# Reshaping a minibinder for a Chitinophaga DUF2087 protein

The target is a DUF2087 domain-containing protein from Chitinophaga, possibly just one domain of it. All structures and binding outcomes here are computed predictions, not measurements.

Target: MSAVVLQKLQKEFENRLQKAIAYYSILSAFNSLNLQTREIEVLAFAATRGTITPASARREFVRIFDSSLATLENVKCRLIKKGLLQKHGEMYRVNPSIAPDFSGGVIMQINLSSLT

Starting binder: SEEVEEFLNLNPPLRLIDEYEEYDPEDDSVIESYIVEAYGHTIIVFVEYTKDGITAWMAIDGDDDDEPKPFSSEEEMLEWLKEELPKLIEKLQQ

Predicted structure:
Amino acid sequence: MSAVVLQKLQKEFENRLQKAIAYYSILSAFNSLNLQTREIEVLAFAATRGTITPASARREFVRIFDSSLATLENVKCRLIKKGLLQKHGEMYRVNPSIAPDFSGGVIMQINLSSLT
Amino acid sequence: SEEVEEFLNLNPPLRLIDEYEEYDPEDDSVIESYIVEAYGHTIIVFVEYTKDGITAWMAIDGDDDDEPKPFSSEEEMLEWLKEELPKLIEKLQQ
Repeated sequence: MSAVVLQKLQKEFENRLQKAIAYYSILSAFNSLNLQTREIEVLAFAATRGTITPASARREFVRIFDSSLATLENVKCRLIKKGLLQKHGEMYRVNPSIAPDFSGGVIMQINLSSLT
Repeated sequence: SEEVEEFLNLNPPLRLIDEYEEYDPEDDSVIESYIVEAYGHTIIVFVEYTKDGITAWMAIDGDDDDEPKPFSSEEEMLEWLKEELPKLIEKLQQ
């Protein structure tokens, strides 16, 4: 009979954006995605805003993260190439497989196993 | 655009790897990204078409120091691209 060790880790965040940043930071680390800080920020912003294509979204990102339009577009291209942003209709959105609803609670289940 | 794509495809050693397009409904603008390879380097060419004109820039190997450059027409932007991209490629050969 095997025993399963379950550890509950809980944290409260001030807003959806901070929660999404934490989510993608954990996802990146666990899946060895090696996402840069800007990549995590764009991904989290796009996931909580719904898209990163409209000019108002791009300007808000630049303002919030003290970035630039050039940086934002470079990071978008990298995320698209990695499959983390996908074209839905005529705009880019976060890949649905990694886009939980950040307006509610988010539970991540992490199973660690041996490859033997 | 077809003109940008044709230029990137017909000018060895440039190799067009990929391209992305998106539409911004707020500004009624089209944003194009062209992923180009030359001499082992990745060059990304960005073009945004708006009602007020065209903005474009290039990024090499993820360098984000370039500022978007405005143009009043596609012909002006293409002239810039045809002049500056070969200069950039020549430097990459060093």

The 94-residue binder lays its sheet against the target helix running from Ala70 to Lys81, using Tyr20, Ile44, Phe46 and Trp57. Along the sheet's edge and the adjoining loop, binder Glu22, Asp24 and Glu26 hydrogen-bond to the target's Thr53–Ser56 stretch.

Each candidate carries swaps in the binder and is compared with the reference, the best design so far.

## 1. What's the binding verdict on Glu22Leu + Tyr23Arg + Trp57Phe?

Unfavorable: predicted binding is far weaker, and no reliable pose emerges. Glu22 hydrogen-bonds to target Thr53 and forms a salt bridge with target Lys76. Leucine can do neither, a plausible cost, though Tyr23 and Trp57 also touch the target and may share the blame.

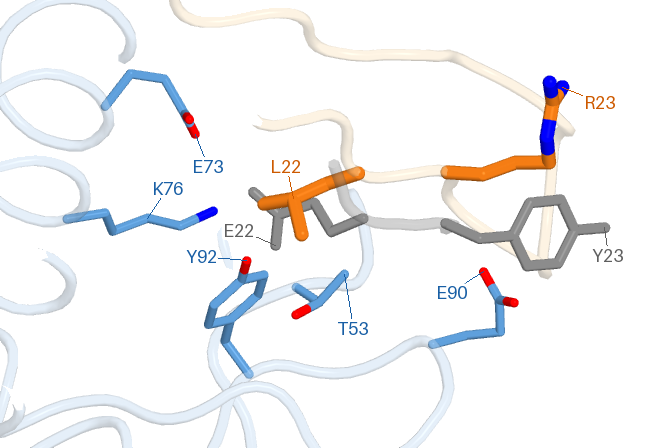
Glu22Leu and Tyr23Arg near target Thr53, Lys76 and Glu90, with old side chains gray, new ones orange and target residues blue. Only one of the repeated predictions is pictured each time, with dashes for its possible hydrogen bonds; the text counts only contacts that most of the models share.

## 2. Does Glu22Pro + Tyr23His + Glu26Tyr strengthen binding?

No, modelled binding gets weaker, and the pose is uncertain. Proline removes Glu22's charge and may distort the first strand, where Tyr23 pairs backbone to backbone with target Glu90. Glu26's hydrogen bonds to target Ser56 are also at risk.

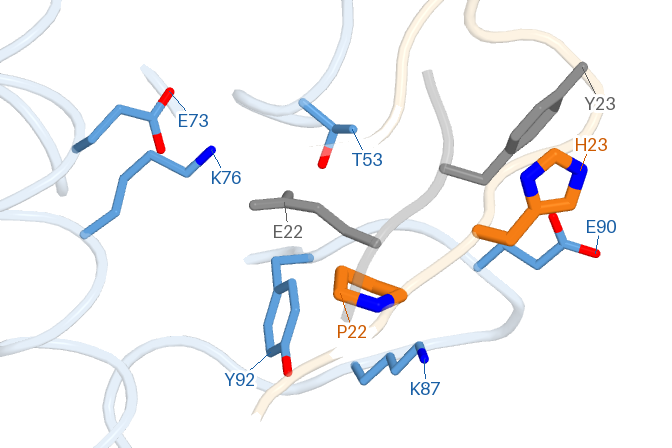
Glu22Pro and Tyr23His overlaid on the reference pose, near target Thr53, Lys76 and Glu90.

## 3. Is Tyr20Ile + Ile31Arg + Ile44Thr an upgrade?

Yes, a predicted upgrade, and these swaps become the reference. Ile31 only grazes the target, whereas the longer Arg31 hydrogen-bonds to target Thr53's backbone and lies against target Arg58. That reach may outweigh repulsion from the nearby positive charges.

Ile20 keeps the tyrosine's contact with target Ile80, while Thr44 largely lets go of target Cys77. Elsewhere, binder Trp57 gains a hydrogen bond to target Asn74, and binder Asp24 loses its salt bridge with target Arg58.

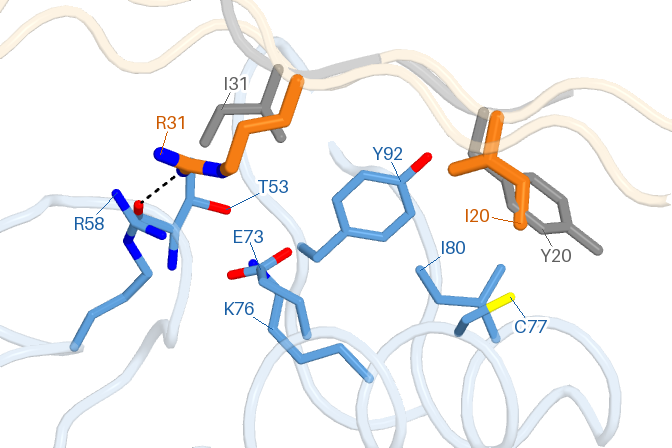
Ile31Arg and Tyr20Ile near target Thr53, Arg58 and Ile80.

## 4. Could you tell me whether Glu22His + Asp24Phe + Thr44Ser improves affinity?

No, computed affinity drops sharply, leaving no trustworthy pose. Histidine cannot supply Glu22's negative charge to target Lys76, and phenylalanine cannot copy Asp24's side-chain hydrogen bonding beside target Ala55. These seem likelier causes than trimming Thr44, which makes little contact.

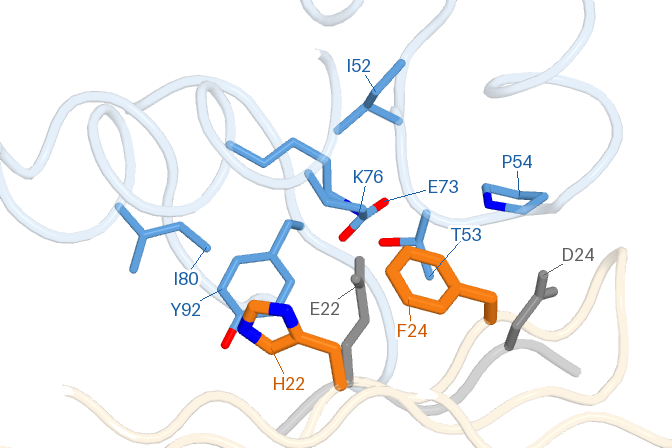
Glu22His and Asp24Phe overlaid on the reference pose, near target Thr53, Pro54 and Lys76.

## 5. What's the verdict on Asp24Tyr + Asp27Trp + Arg31Gln?

Unfavorable: much weaker predicted binding, with no dependable pose. Large rings replace small acids beside target Ala55 and may crowd it. Glutamine also has less reach than Arg31, which bonds to target Thr53.

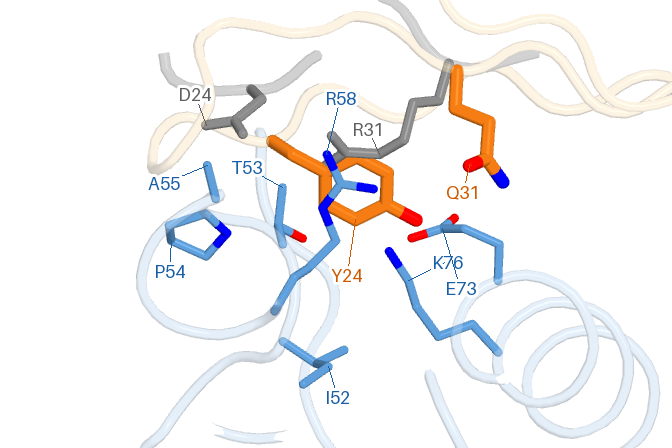
Arg31Gln and Asp24Tyr overlaid on the reference pose, near target Thr53, Ala55 and Arg58.

## 6. Does Glu21Gln + Ile35Met + Asp64Glu strengthen binding?

No, binding is predicted to weaken. Glu64 keeps the loop's contact with target Thr71 and adds a salt bridge to target Arg78, while position 21 stays peripheral. Met35, however, touches only target Cys77, where Ile35 also meets target Lys81. That lost packing may matter more than the new charge pair.

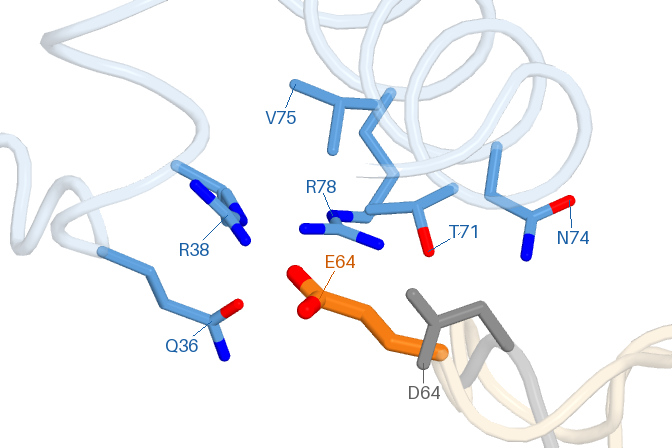
Asp64Glu near target Thr71 and Arg78.

## 7. Is Glu26Met + Asp27Met + Asp64Ile an upgrade?

No, a steep predicted downgrade, without a credible pose. All the swaps trade acids for hydrophobic side chains. Glu26 may be missed most, since methionine poorly replaces its hydrogen bonds to target Ala55 and Ser56.

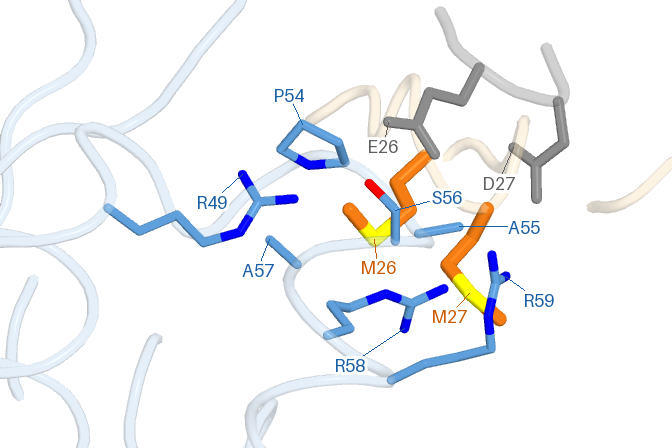
Glu26Met and Asp27Met overlaid on the reference pose, near target Ala55, Ser56 and Arg59.

## 8. Would Glu26Asp + Ile35Val + Phe46Leu improve affinity?

No, modelled affinity drops. Asp26 keeps the charge but loses the hydrogen bonds to target Ala55 and Ser56, suggesting that length matters. Val35 gives up target Lys81, and Leu46 trades the phenylalanine's contacts with target Asn74 and Cys77 for Ala70. Any of these shortenings could contribute.

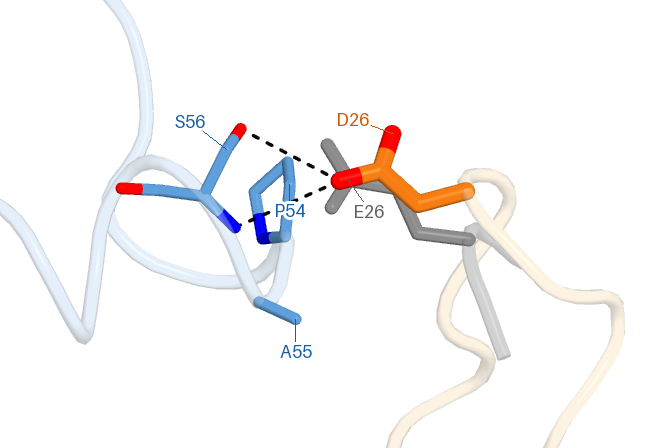
Glu26Asp near target Pro54, Ala55 and Ser56.

## 9. How does binding fare with Ile20Val + Glu26Trp + Asp64Thr?

Unfavorably: it is predicted to be far weaker, and no convincing pose forms. Tryptophan puts a bulky ring where Glu26 accepts hydrogen bonds around target Ser56. The swaps at 20 and 64 could also disturb packing against target Ile80 and Thr71.

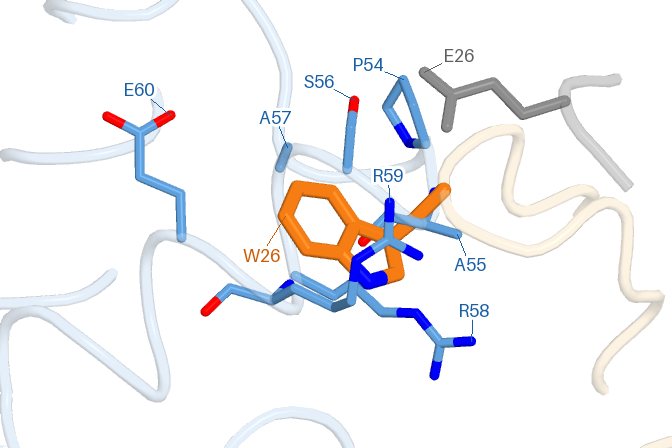
Glu26Trp overlaid on the reference pose, near target Pro54, Ala55 and Ser56.

## 10. Does Trp57Phe + Asp61Leu + Asp66Pro strengthen binding?

Yes, predicted binding strengthens, and this trio joins the reference. The binder shifts position. Asp61 has no steady partner, but Leu61 rests against target Thr71 and Asn74, plausibly adding useful buried surface.

Phe57 meets target Leu69 in place of the tryptophan's Ala70, Glu73 and Asn74. Pro66 makes no lasting contact, though it may stiffen its loop. Trp57Phe also appears in candidate 1, so its company evidently matters.

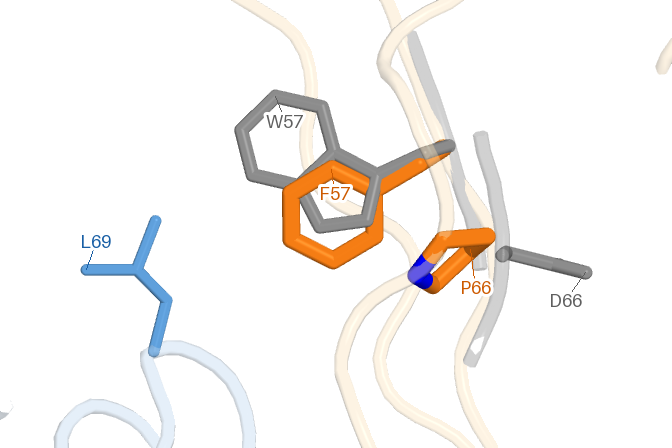
Trp57Phe and Asp66Pro, with target Leu69 drawn and the old binder overlaid on the new pose.

## 11. Is Leu10Val + Thr42Asp + Asp64Asn an upgrade?

Yes, a computed upgrade, and all are carried forward. Thr42 merely brushes target Asn74, whereas Asp42 forms a salt bridge with target Lys81, a partner that binder Asp18 gives up. Asn64 restores contact with target Thr71, and position 10 stays off the interface.

The pose moves again, pairing binder Arg31 with target Glu73. Better charge matching may explain the gain, though no swap is tested alone.

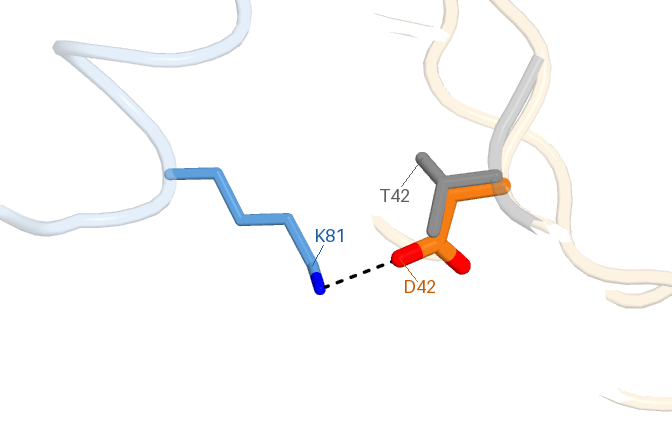
Thr42Asp near target Lys81, with the old binder overlaid on the new pose.

## 12. Could you say whether Asp18Ala + Glu21Asp + Gly62Asp improves affinity?

No, predicted affinity is about steady, so the reference stands. Positions 18 and 21 hardly engage the target. Gly62's backbone bonds to target Asn74, while Asp62's bonds to target Arg78, and binder Leu61 picks up Asn74. The loop seems simply to exchange partners.

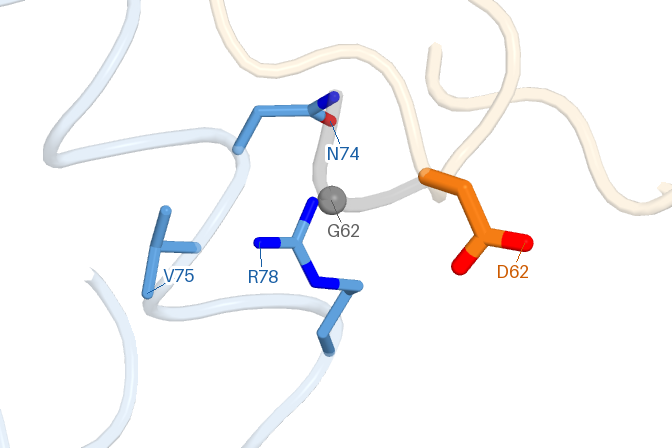
Gly62Asp near target Asn74 and Arg78.

## 13. What's the verdict on Glu21Ala + Glu26Lys + Asp42Asn?

Unfavorable: modelled binding is far weaker. Lys26 reverses the charge and loses Glu26's hold on target Pro54 and Ser56. Neutral Asn42 trades the salt bridge with target Lys81 for a hydrogen bond to target Asn74. The binder shifts, parting its Arg31 from target Glu73. These losses probably matter more than the outlying Ala21.

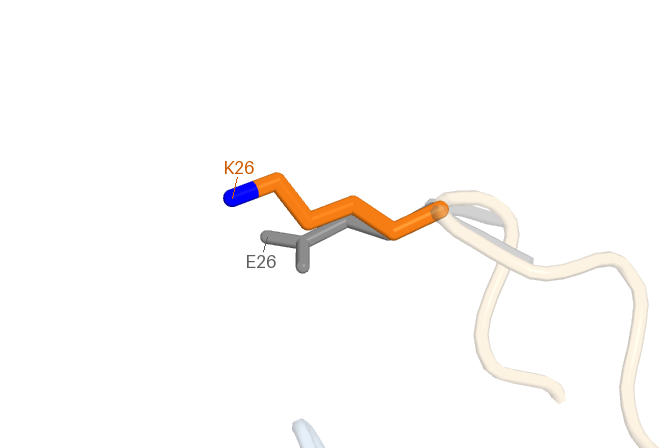
Glu26Lys, with the old binder overlaid on the new pose and no target residue close enough to draw.

## 14. Does Glu21Asp + Met58Val + Ile60Pro strengthen binding?

No, computed binding stays about the same, and the swaps are dropped. Pro60 retains the isoleucine's backbone bond to target Asn74, and position 58 remains out of contact. Asp21 gains a backbone bond to target Lys87 while binder Leu61 loses one to target Arg78, perhaps an even trade.

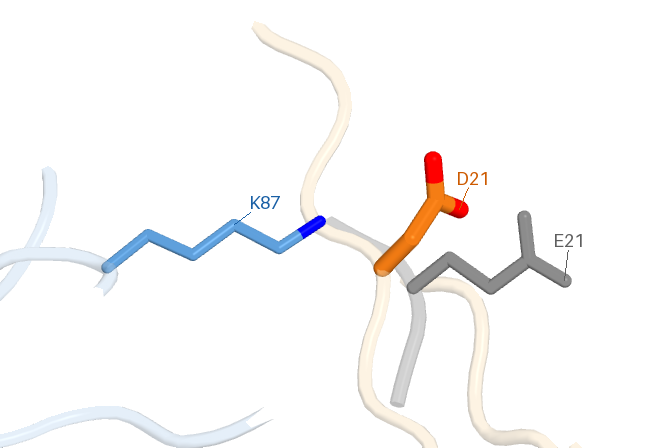
Glu21Asp beside target Lys87.

## 15. Is Glu21Tyr + Gly62Ala + Pro66Val an upgrade?

No, more of a predicted sidegrade, so the reference holds. Pro66 now rests on target Ala70, Thr71 and Asn74, and similarly sized valine does likewise. Tyr21 only skims the target. Ala62 moves its backbone bond from target Asn74 to Arg78, much as Asp62 does.

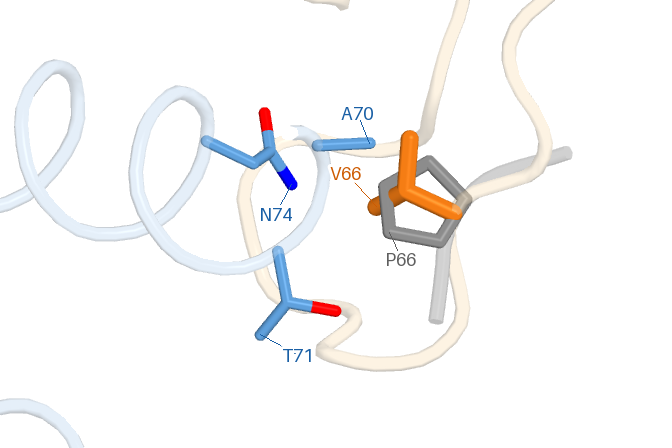
Pro66Val against target Ala70, Thr71 and Asn74.

## 16. Would Asp27Glu + Lys69Val + Leu92Val improve affinity?

No, predicted affinity falls steeply. Asp27 scarcely reaches target Ala55, while Glu27 packs against it and forms a salt bridge with target Arg59. Yet binder Arg31, Ile60 and Leu61 lose contacts with target Glu73, Asn74 and Cys77, respectively. Positions 69 and 92 lie off the interface, so the contacts leave the cause unclear.

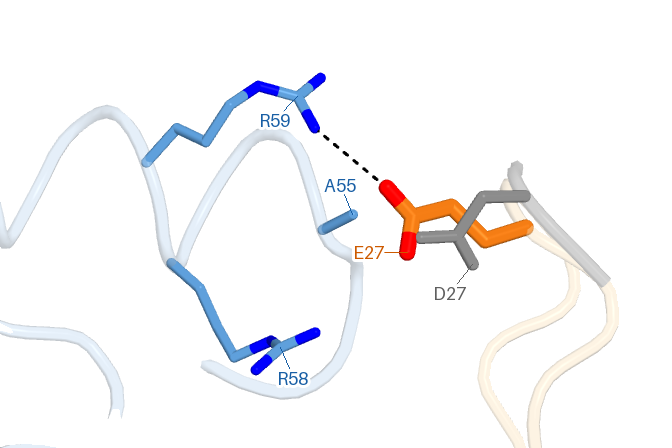
Asp27Glu near target Ala55, Arg58 and Arg59.

## Which design comes out best?

Candidate 11 does, combining Tyr20Ile + Ile31Arg + Ile44Thr, Trp57Phe + Asp61Leu + Asp66Pro and Leu10Val + Thr42Asp + Asp64Asn. It is predicted to bind far better than the start, with a confidently modelled interface.

Final binder: SEEVEEFLNVNPPLRLIDEIEEYDPEDDSVRESYIVEAYGHDITVFVEYTKDGITAFMAILGDNDPEPKPFSSEEEMLEWLKEELPKLIEKLQQ

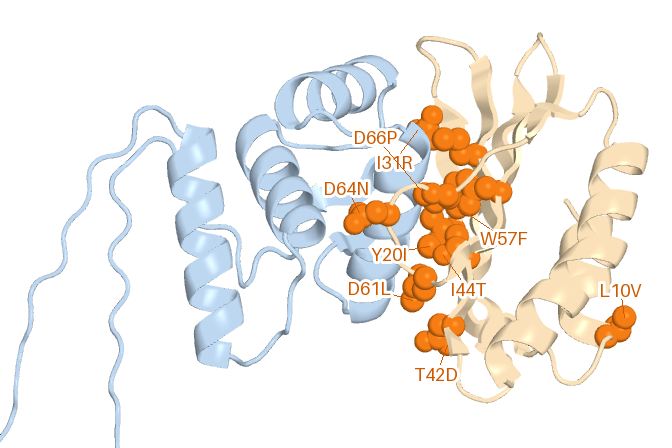
The final complex, with the target pale blue, the binder pale orange and side chains that differ from the start as orange spheres.

## What does this target want from a binder?

The predictions favor an acidic edge: binder Glu22 for target Thr53 and Lys76, Asp24 for target Ala55, and a full-length Glu26 for target Ser56. Every candidate altering one of these fares worse, though always with other swaps present. Binder Arg31, Asp42 and Glu48 supply opposite charges for target Glu73, Lys81 and Arg58.

Along the target helix, the favored design uses hydrophobic Ile20, Ile35 and Leu61 around target Cys77, and aromatic Phe46 and Phe57 against target Glu73. Binder Thr44 and the backbone of residues 60–65 provide hydrogen bonds around target Thr71, Asn74 and Arg78. Binder positions 21, 62 and 66 appear tolerant of the swaps in the neutral candidates.

The predictions argue against bulky, greasy or positive replacements on the acidic edge, against giving up Ile35's packing, and against trusting a new salt bridge when established contacts are lost.